Client: The target is a bacterial PhnB-like domain-containing protein.

Target sequence: MSNATDPRIRTCLWMEKDGETAAQFYTSLIPGSAMQDQDRFKGGDTPAMVVNFHLGGTPYMILNGGPHFTLSPAASIMVLTDDQAETDRLWDALTADGGQESQCGWLIDPWGLSWQITPREVMQMNFSDDPEASERARQAMYQMKKLDIAVMRAAFEGKT

Starting minibinder: MTDKELAEKAYEILIDELSVAKTRRERIKPFAGMAELRRAGYKPNMEEILEEVLRRLRENGNDKPETVKFVKAMLGAVAAQ

Computed backbone of the complex, before any changes:
Amino acid sequence: MSNATDPRIRTCLWMEKDGETAAQFYTSLIPGSAMQDQDRFKGGDTPAMVVNFHLGGTPYMILNGGPHFTLSPAASIMVLTDDQAETDRLWDALTADGGQESQCGWLIDPWGLSWQITPREVMQMNFSDDPEASERARQAMYQMKKLDIAVMRAAFEGKT
Amino acid sequence: MTDKELAEKAYEILIDELSVAKTRRERIKPFAGMAELRRAGYKPNMEEILEEVLRRLRENGNDKPETVKFVKAMLGAVAAQ
């Protein structure tokens, strides 16, 4: 049991501060996620330097490392969603209170972490066996910030 | 007191904390607490919780559109736990 909670690999996210709050946010937002209680707050009220958690079973840590490094869109977390309601819910939560919308389902959250909120059907349309339909879907996607499945499906099917 | 009754009291505390929260940090902890209770198997009717949170936000004058949108999104995500 202890080895199942002690993974060989963790993705480390450098954040200036408030990494525990960020991890609490992510794990409350993404199903199958949880904080991991490893040596936080030993010796008093000092915020943890390292915050361990997992998202859908994938192990992460946040390092509260101060302002020396900035996360960039060169690395992002893609969440595959099952429908428009889930897509909207994640988009709204991640862009609220200091998040920033970007194009094609991308966003930057309030801690500077980049995300792709991508419905599974969009992936299927963009990479289908019909290259002309897929190109129409991708062209519709290029006109969007948050992805709209119905609009992309209409483009894919040639109904625009 | 039963475990179910303790969980119900915990949810009442978290609802109250959500209703008075003014900052992102203050809003996140009650949501995280609800997610933990759900992971432990205590899964009340989340629509009723949302309605009560929204009612208290209105009573407190703390119901700006951006706050309501964030609360709805986060409680929807918690409900998926």

Consultant: Every effect comes from comparing predicted complexes, so structures and outcomes alike are computed rather than measured.

Client: Weaker or stronger: the binder with F31L?

Consultant: Much weaker, in the prediction. The binder's F31, on helix 2, only grazes the target's S28, yet with leucine there the variant has no reliable placement. So light a contact doesn't explain the loss. The starting design remains the parent sequence, the one each variant builds on.

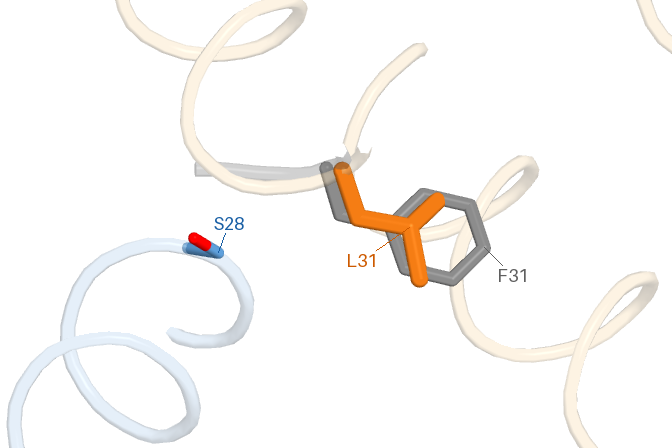
F31L near the target's S28, with the old side chain gray, the new one orange and the target blue. Throughout, dashed lines are the polar contacts of just the one model drawn; only those that persist from model to model count as bonds in the text.

Client: Does binding rise after R24F, A32E and A35K?

Consultant: No, predicted binding falls sharply. Along binder helix 2, R24 hydrogen-bonds to the backbone of the target's D97, while A32 and A35 rest against the target's Q24 and S28. Long, charged replacements may not fit where the alanines sit, but the variant's position is uncertain and no edit can be singled out.

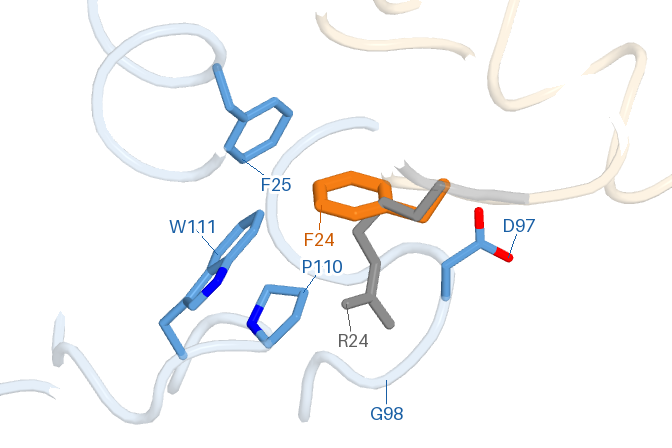
R24F overlaid on the parent's pose, by the target's F25, D97, P110 and W111.

Client: What would you expect from R27V, R39F and A73L?

Consultant: Expect much weaker binding, with no dependable pose. The binder's R27 has no steady partner here, but its R39 hydrogen-bonds to the target's S33 backbone, and its A73, on helix 4, nestles against the target's R89, D92 and A93. Phenylalanine's side chain cannot make that bond, and leucine may crowd alanine's spot.

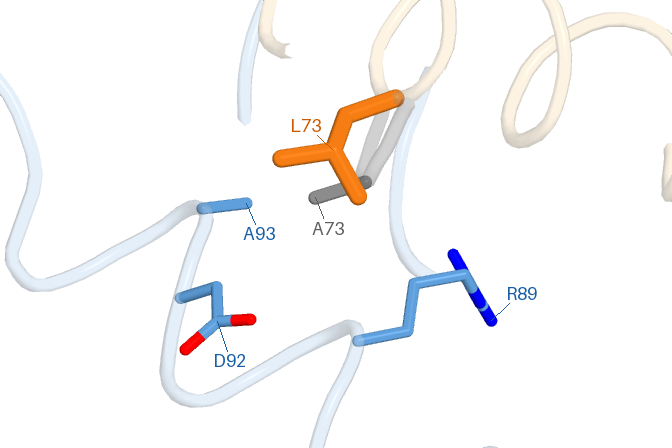
A73L beside the target's R89, D92 and A93.

Client: Weaker or stronger with K29F and F70W?

Consultant: Far weaker, as modelled, and the binder finds no convincing position. Its K29 only brushes the target's Q24, whereas its F70 lies against the target's F25, A93 and A96. Tryptophan may be too large for that patch, though K29F could also contribute.

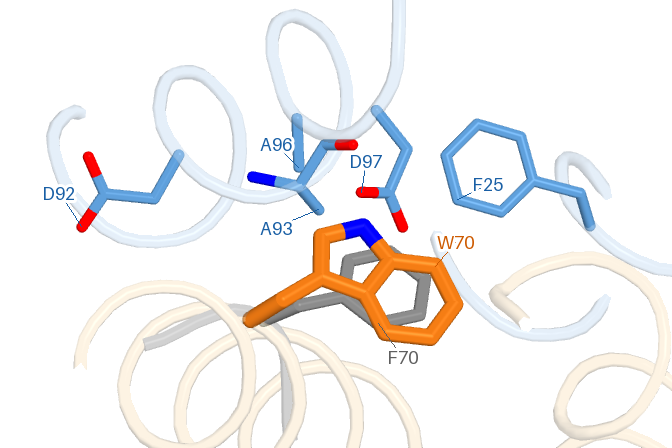
F70W overlaid on the parent's pose, near the target's F25, A93 and A96.

Client: Does binding rise after I28V and E66K?

Consultant: Yes, it is predicted to rise. On helix 2, valine keeps isoleucine's contacts with the target's T21, Q24 and F25 but gives up W111. On helix 4, E66 has no steady partner, while K66 forms a salt bridge with the target's D97. Matching that acid with a positive charge plausibly helps, although the edits arrive together. Both enter the parent sequence.

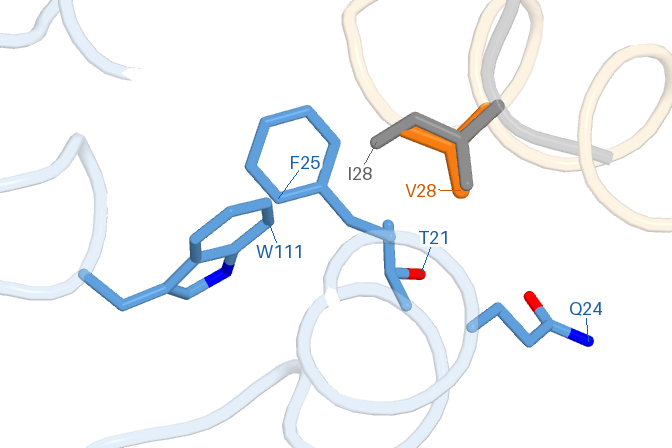
I28V among the target's T21, Q24, F25 and W111.

Client: What should I expect from V28Q, A32S and Q81K?

Consultant: Expect far weaker binding, with the pose unresolved. The binder's V28 and A32 both meet the target's Q24, and its terminal Q81 hydrogen-bonds to the target's S28 backbone. Burying more polar side chains at 28 and 32 may be costly, but the three effects can't be separated.

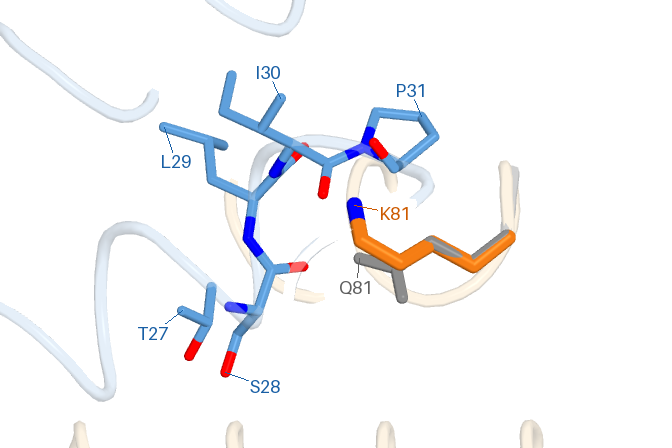
Q81K overlaid on the parent's pose, along the target's T27 to P31.

Client: Weaker or stronger: the variant with F70I, A77L and V78K?

Consultant: Stronger, by prediction. The binder's I70 keeps the target's A96 and D97 but leaves F25. In the binder's tail, L77 loses alanine's contacts with the target's L29 and R89. Where V78 skims the target's S28, K78 pairs with its D88, despite the target's like-charged K146 nearby. The binder shifts, settling its F31 onto the target's F25 and S28, which may account for some of the gain. All three edits join the parent sequence.

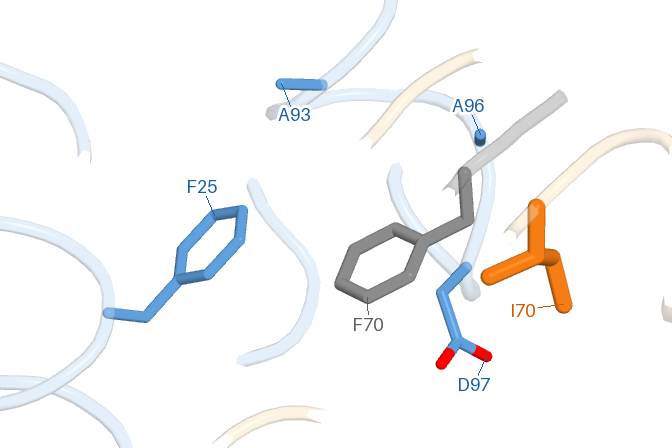
F70I with the target's F25, A93, A96 and D97.

Client: Does binding rise after I70F alone?

Consultant: No, computed binding falls steeply. The ring regains the target's F25 but loses D97, the pose moves, and the binder's F31 comes off the target's F25 and S28. Renewed contacts from the binder's R39 and K69 don't compensate. Isoleucine itself matters in this background, perhaps because it lets the helices seat better.

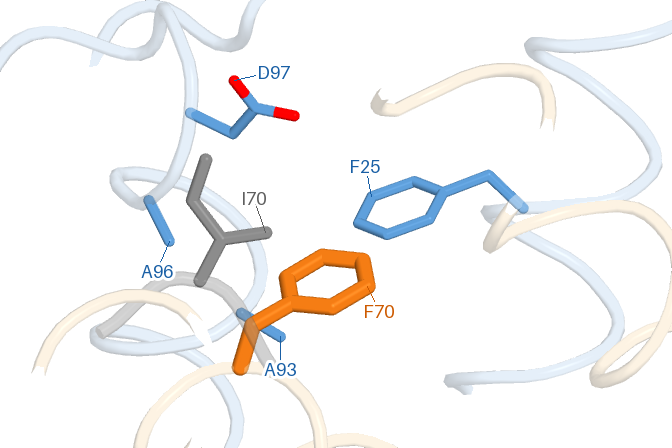
I70F with the target's F25, A93, A96 and D97.

Client: What would you expect if I70F came with A80E?

Consultant: Expect much weaker binding. Binder position 80 has no lasting contact as either alanine or glutamate, and F70 again trades the target's D97 for F25. The binder's K69 gains a salt bridge to the target's D92, but its R24 stops leaning on D97. I70F is the likelier cause, given its effect alone.

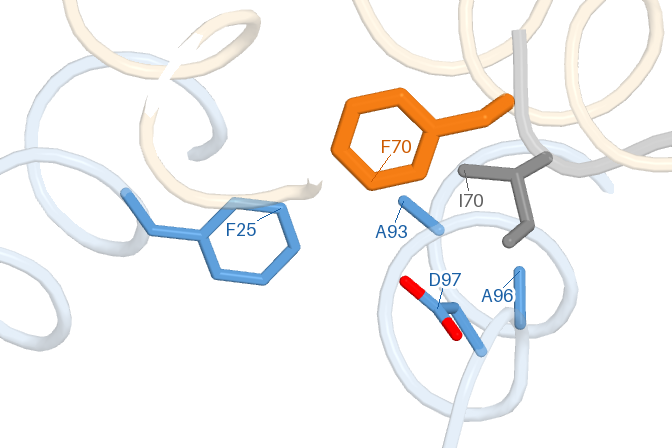
I70F near the target's F25, A93, A96 and D97.

Client: Weaker or stronger with K69R and I70F?

Consultant: Predicted to be far weaker. The binder's R69 makes a salt bridge to the target's D92 that K69 lacks in the parent sequence, and F70 touches the target's F25 as well as A96 and D97. These contacts look favorable and don't explain the drop.

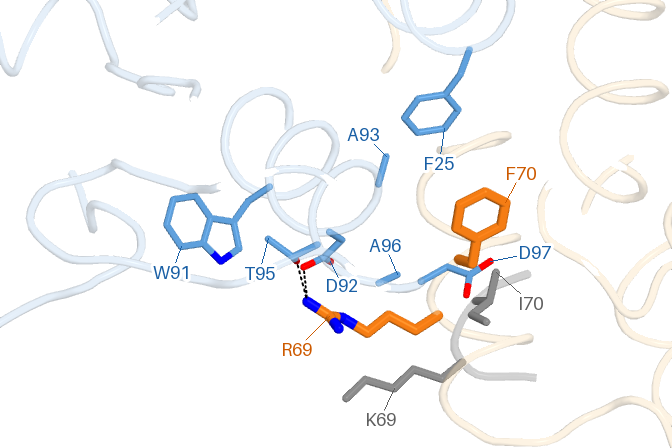
I70F and K69R by the target's F25, D92, A96 and D97.

Client: Does binding rise after K69R, I70F and L77A?

Consultant: No, modelled binding falls a long way, leaving no trustworthy pose. Neither K69 nor L77 holds the target steadily in the parent sequence, so suspicion rests on replacing I70, though this variant doesn't isolate it.

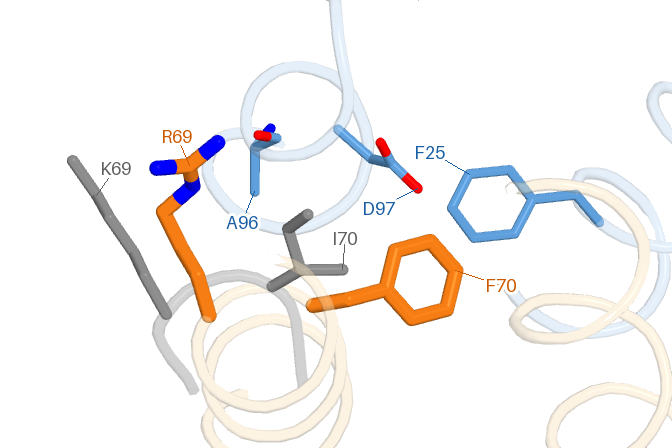
I70F and K69R overlaid on the parent's pose, by the target's F25, A96 and D97.

Client: What would you expect from R25H and I70A?

Consultant: Expect a large loss of binding. Histidine on binder helix 2 exchanges arginine's salt bridge with the target's D18 for a hydrogen bond to T21. Alanine at 70 still reaches the target's D97 but no longer A96. The missing charge pair, the thinner packing or both could be responsible.

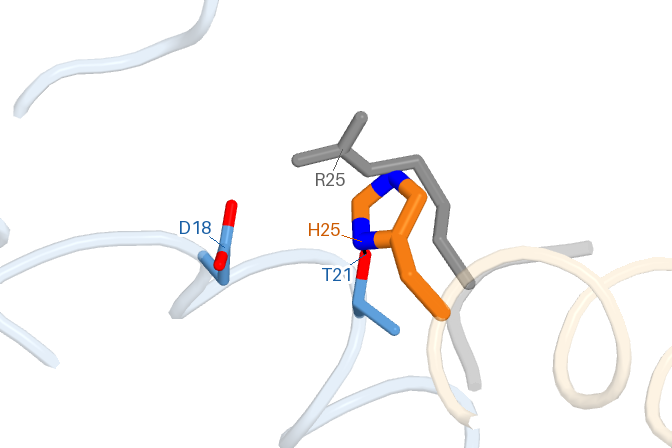
R25H beside the target's D18 and T21.

Client: Weaker or stronger: the binder with R27I?

Consultant: Much weaker in the prediction, with no settled placement. In the current parent sequence, R27 on helix 2 forms a salt bridge with the target's D97. Isoleucine cannot, which suggests that this charge pair helps anchor the binder.

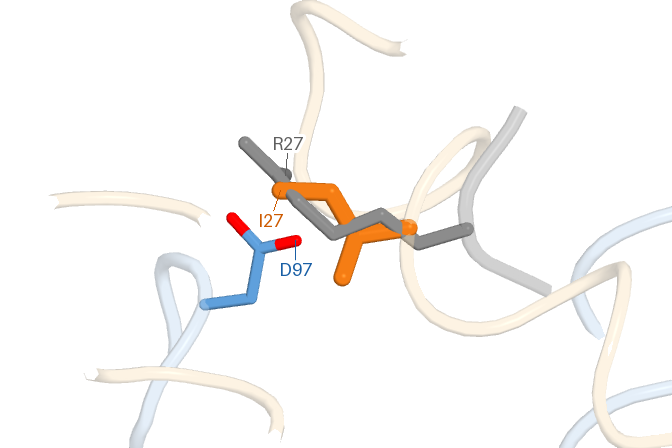
R27I overlaid on the parent's pose, near the target's D97.

Client: Does binding rise after A32S and M74Q?

Consultant: No, it is computed to fall heavily, and the pose becomes uncertain. The binder's A32 lightly meets the target's Q24 and S28, and its M74, on helix 4, just reaches the target's F25. Both edits add polarity, which may be unwelcome there, but such faint contacts leave the cause open.

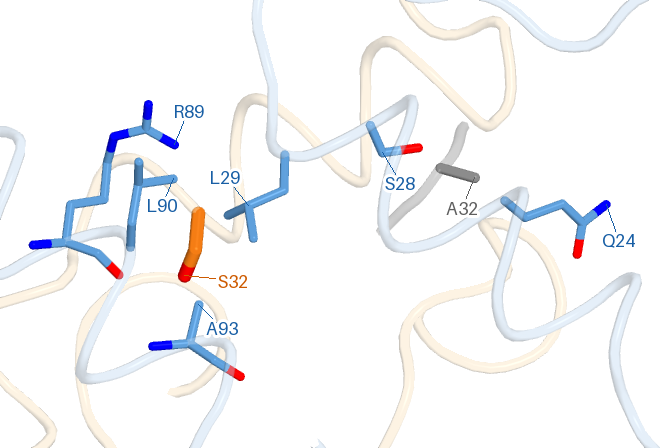
A32S overlaid on the parent's pose, with target residues including Q24 and S28.

Client: What would you expect if R24L were applied?

Consultant: Expect stronger binding, probably. Leucine keeps arginine's contacts with the target's D97, P110 and W111, adds F25, and hydrogen-bonds to D97 through its own backbone. A nonpolar side chain seems to suit this ring-lined site. The binder's F31 also gains the target's L29, and its R39 engages the target's S33 and A34. R24L enters the parent sequence.

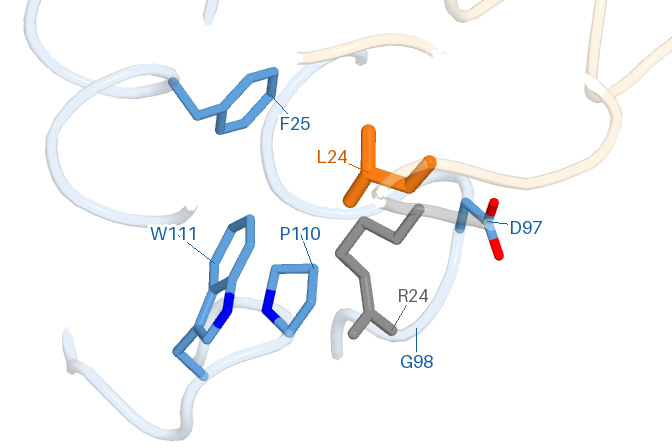
R24L among the target's F25, D97, P110 and W111.

Client: Weaker or stronger with K4E and L24R?

Consultant: Far weaker, as predicted. Position 4, on binder helix 1, has no steady target partner either way. R24 gains a salt bridge with the target's D97 but loses F25, the pose shifts, and the binder's K66 no longer lies against the target's A96 and D97. That fits a preference for leucine, though K4E may contribute.

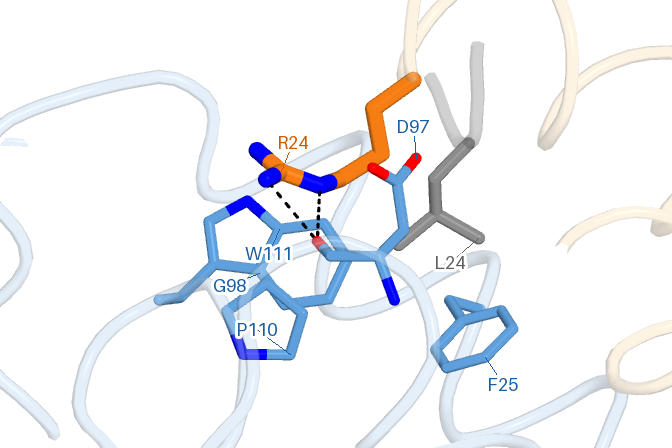
L24R among the target's F25, D97, P110 and W111.

Client: Does binding rise after K66D?

Consultant: No, predicted binding falls. The binder's K66 lies along the target's A96 and pairs with D97, whereas aspartate holds neither, probably because the two acids repel. The binder's I70 also loses the target's D97, and its K78 loses a salt bridge to the target's D83.

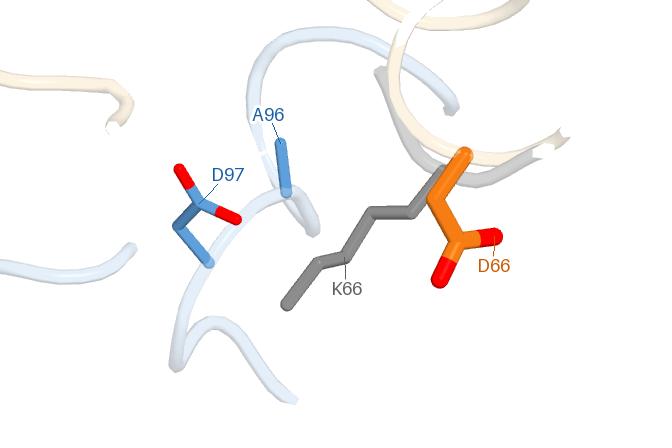
K66D beside the target's A96 and D97.

Client: What would you expect from F31R, K66E and A73W?

Consultant: Expect much weaker binding, with no credible pose. F31R puts a charge where the binder's ring covers the target's F25, S28 and L29. K66E reverses the charge facing the target's D97, and A73W adds bulk where alanine fits against the target's R89, D92 and A93. Any of these could hurt.

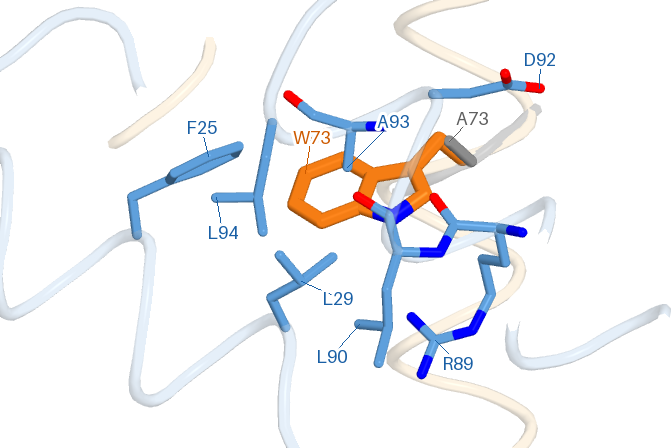
A73W overlaid on the parent's pose, near the target's R89, D92 and A93.

Client: Which design is best overall?

Consultant: The one carrying R24L, I28V, E66K, F70I, A77L and V78K. It is predicted to bind far better than the start, with a confidently modelled interface.

Its sequence: MTDKELAEKAYEILIDELSVAKTLRERVKPFAGMAELRRAGYKPNMEEILEEVLRRLRENGNDKPKTVKIVKAMLGLKAAQ

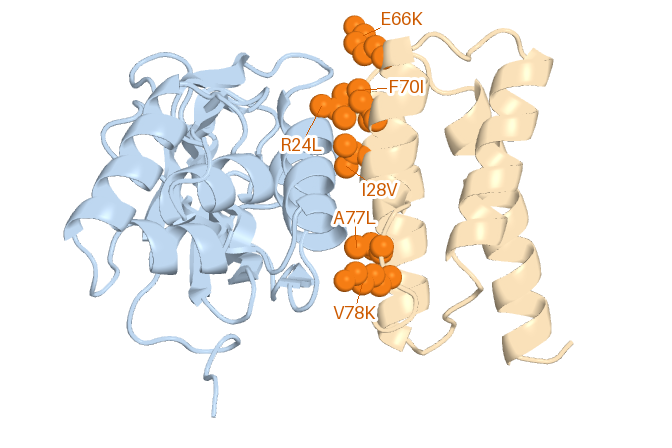
The whole final complex, with the target pale blue, the binder pale orange and side chains that differ from the start as orange spheres.

Client: What does this target want from a binder?

Consultant: The predictions favor a nonpolar center, supplied by binder helices 2 and 4. The binder's L24, V28, F31 and M74 gather around the target's F25, while its I70 covers the target's A96 and D97. Single edits support leucine over arginine at 24, phenylalanine over leucine at 31, and isoleucine over phenylalanine at 70.

Around that center, they favor positive side chains facing the target's acids: binder R27 and K66 toward D97, R25 toward D18, K69 toward D92 and K78 toward D83. The evidence is most direct for 27 and 66. The binder's R39 adds hydrogen bonds to the target's backbone.

They argue against an acid at binder position 66, removing the charge at 27, or an aromatic ring at 70. Keeping alanine at 32, 35 and 73 and avoiding polar residues at 28 and 74 also looks prudent, though that advice rests on variants with several edits at once.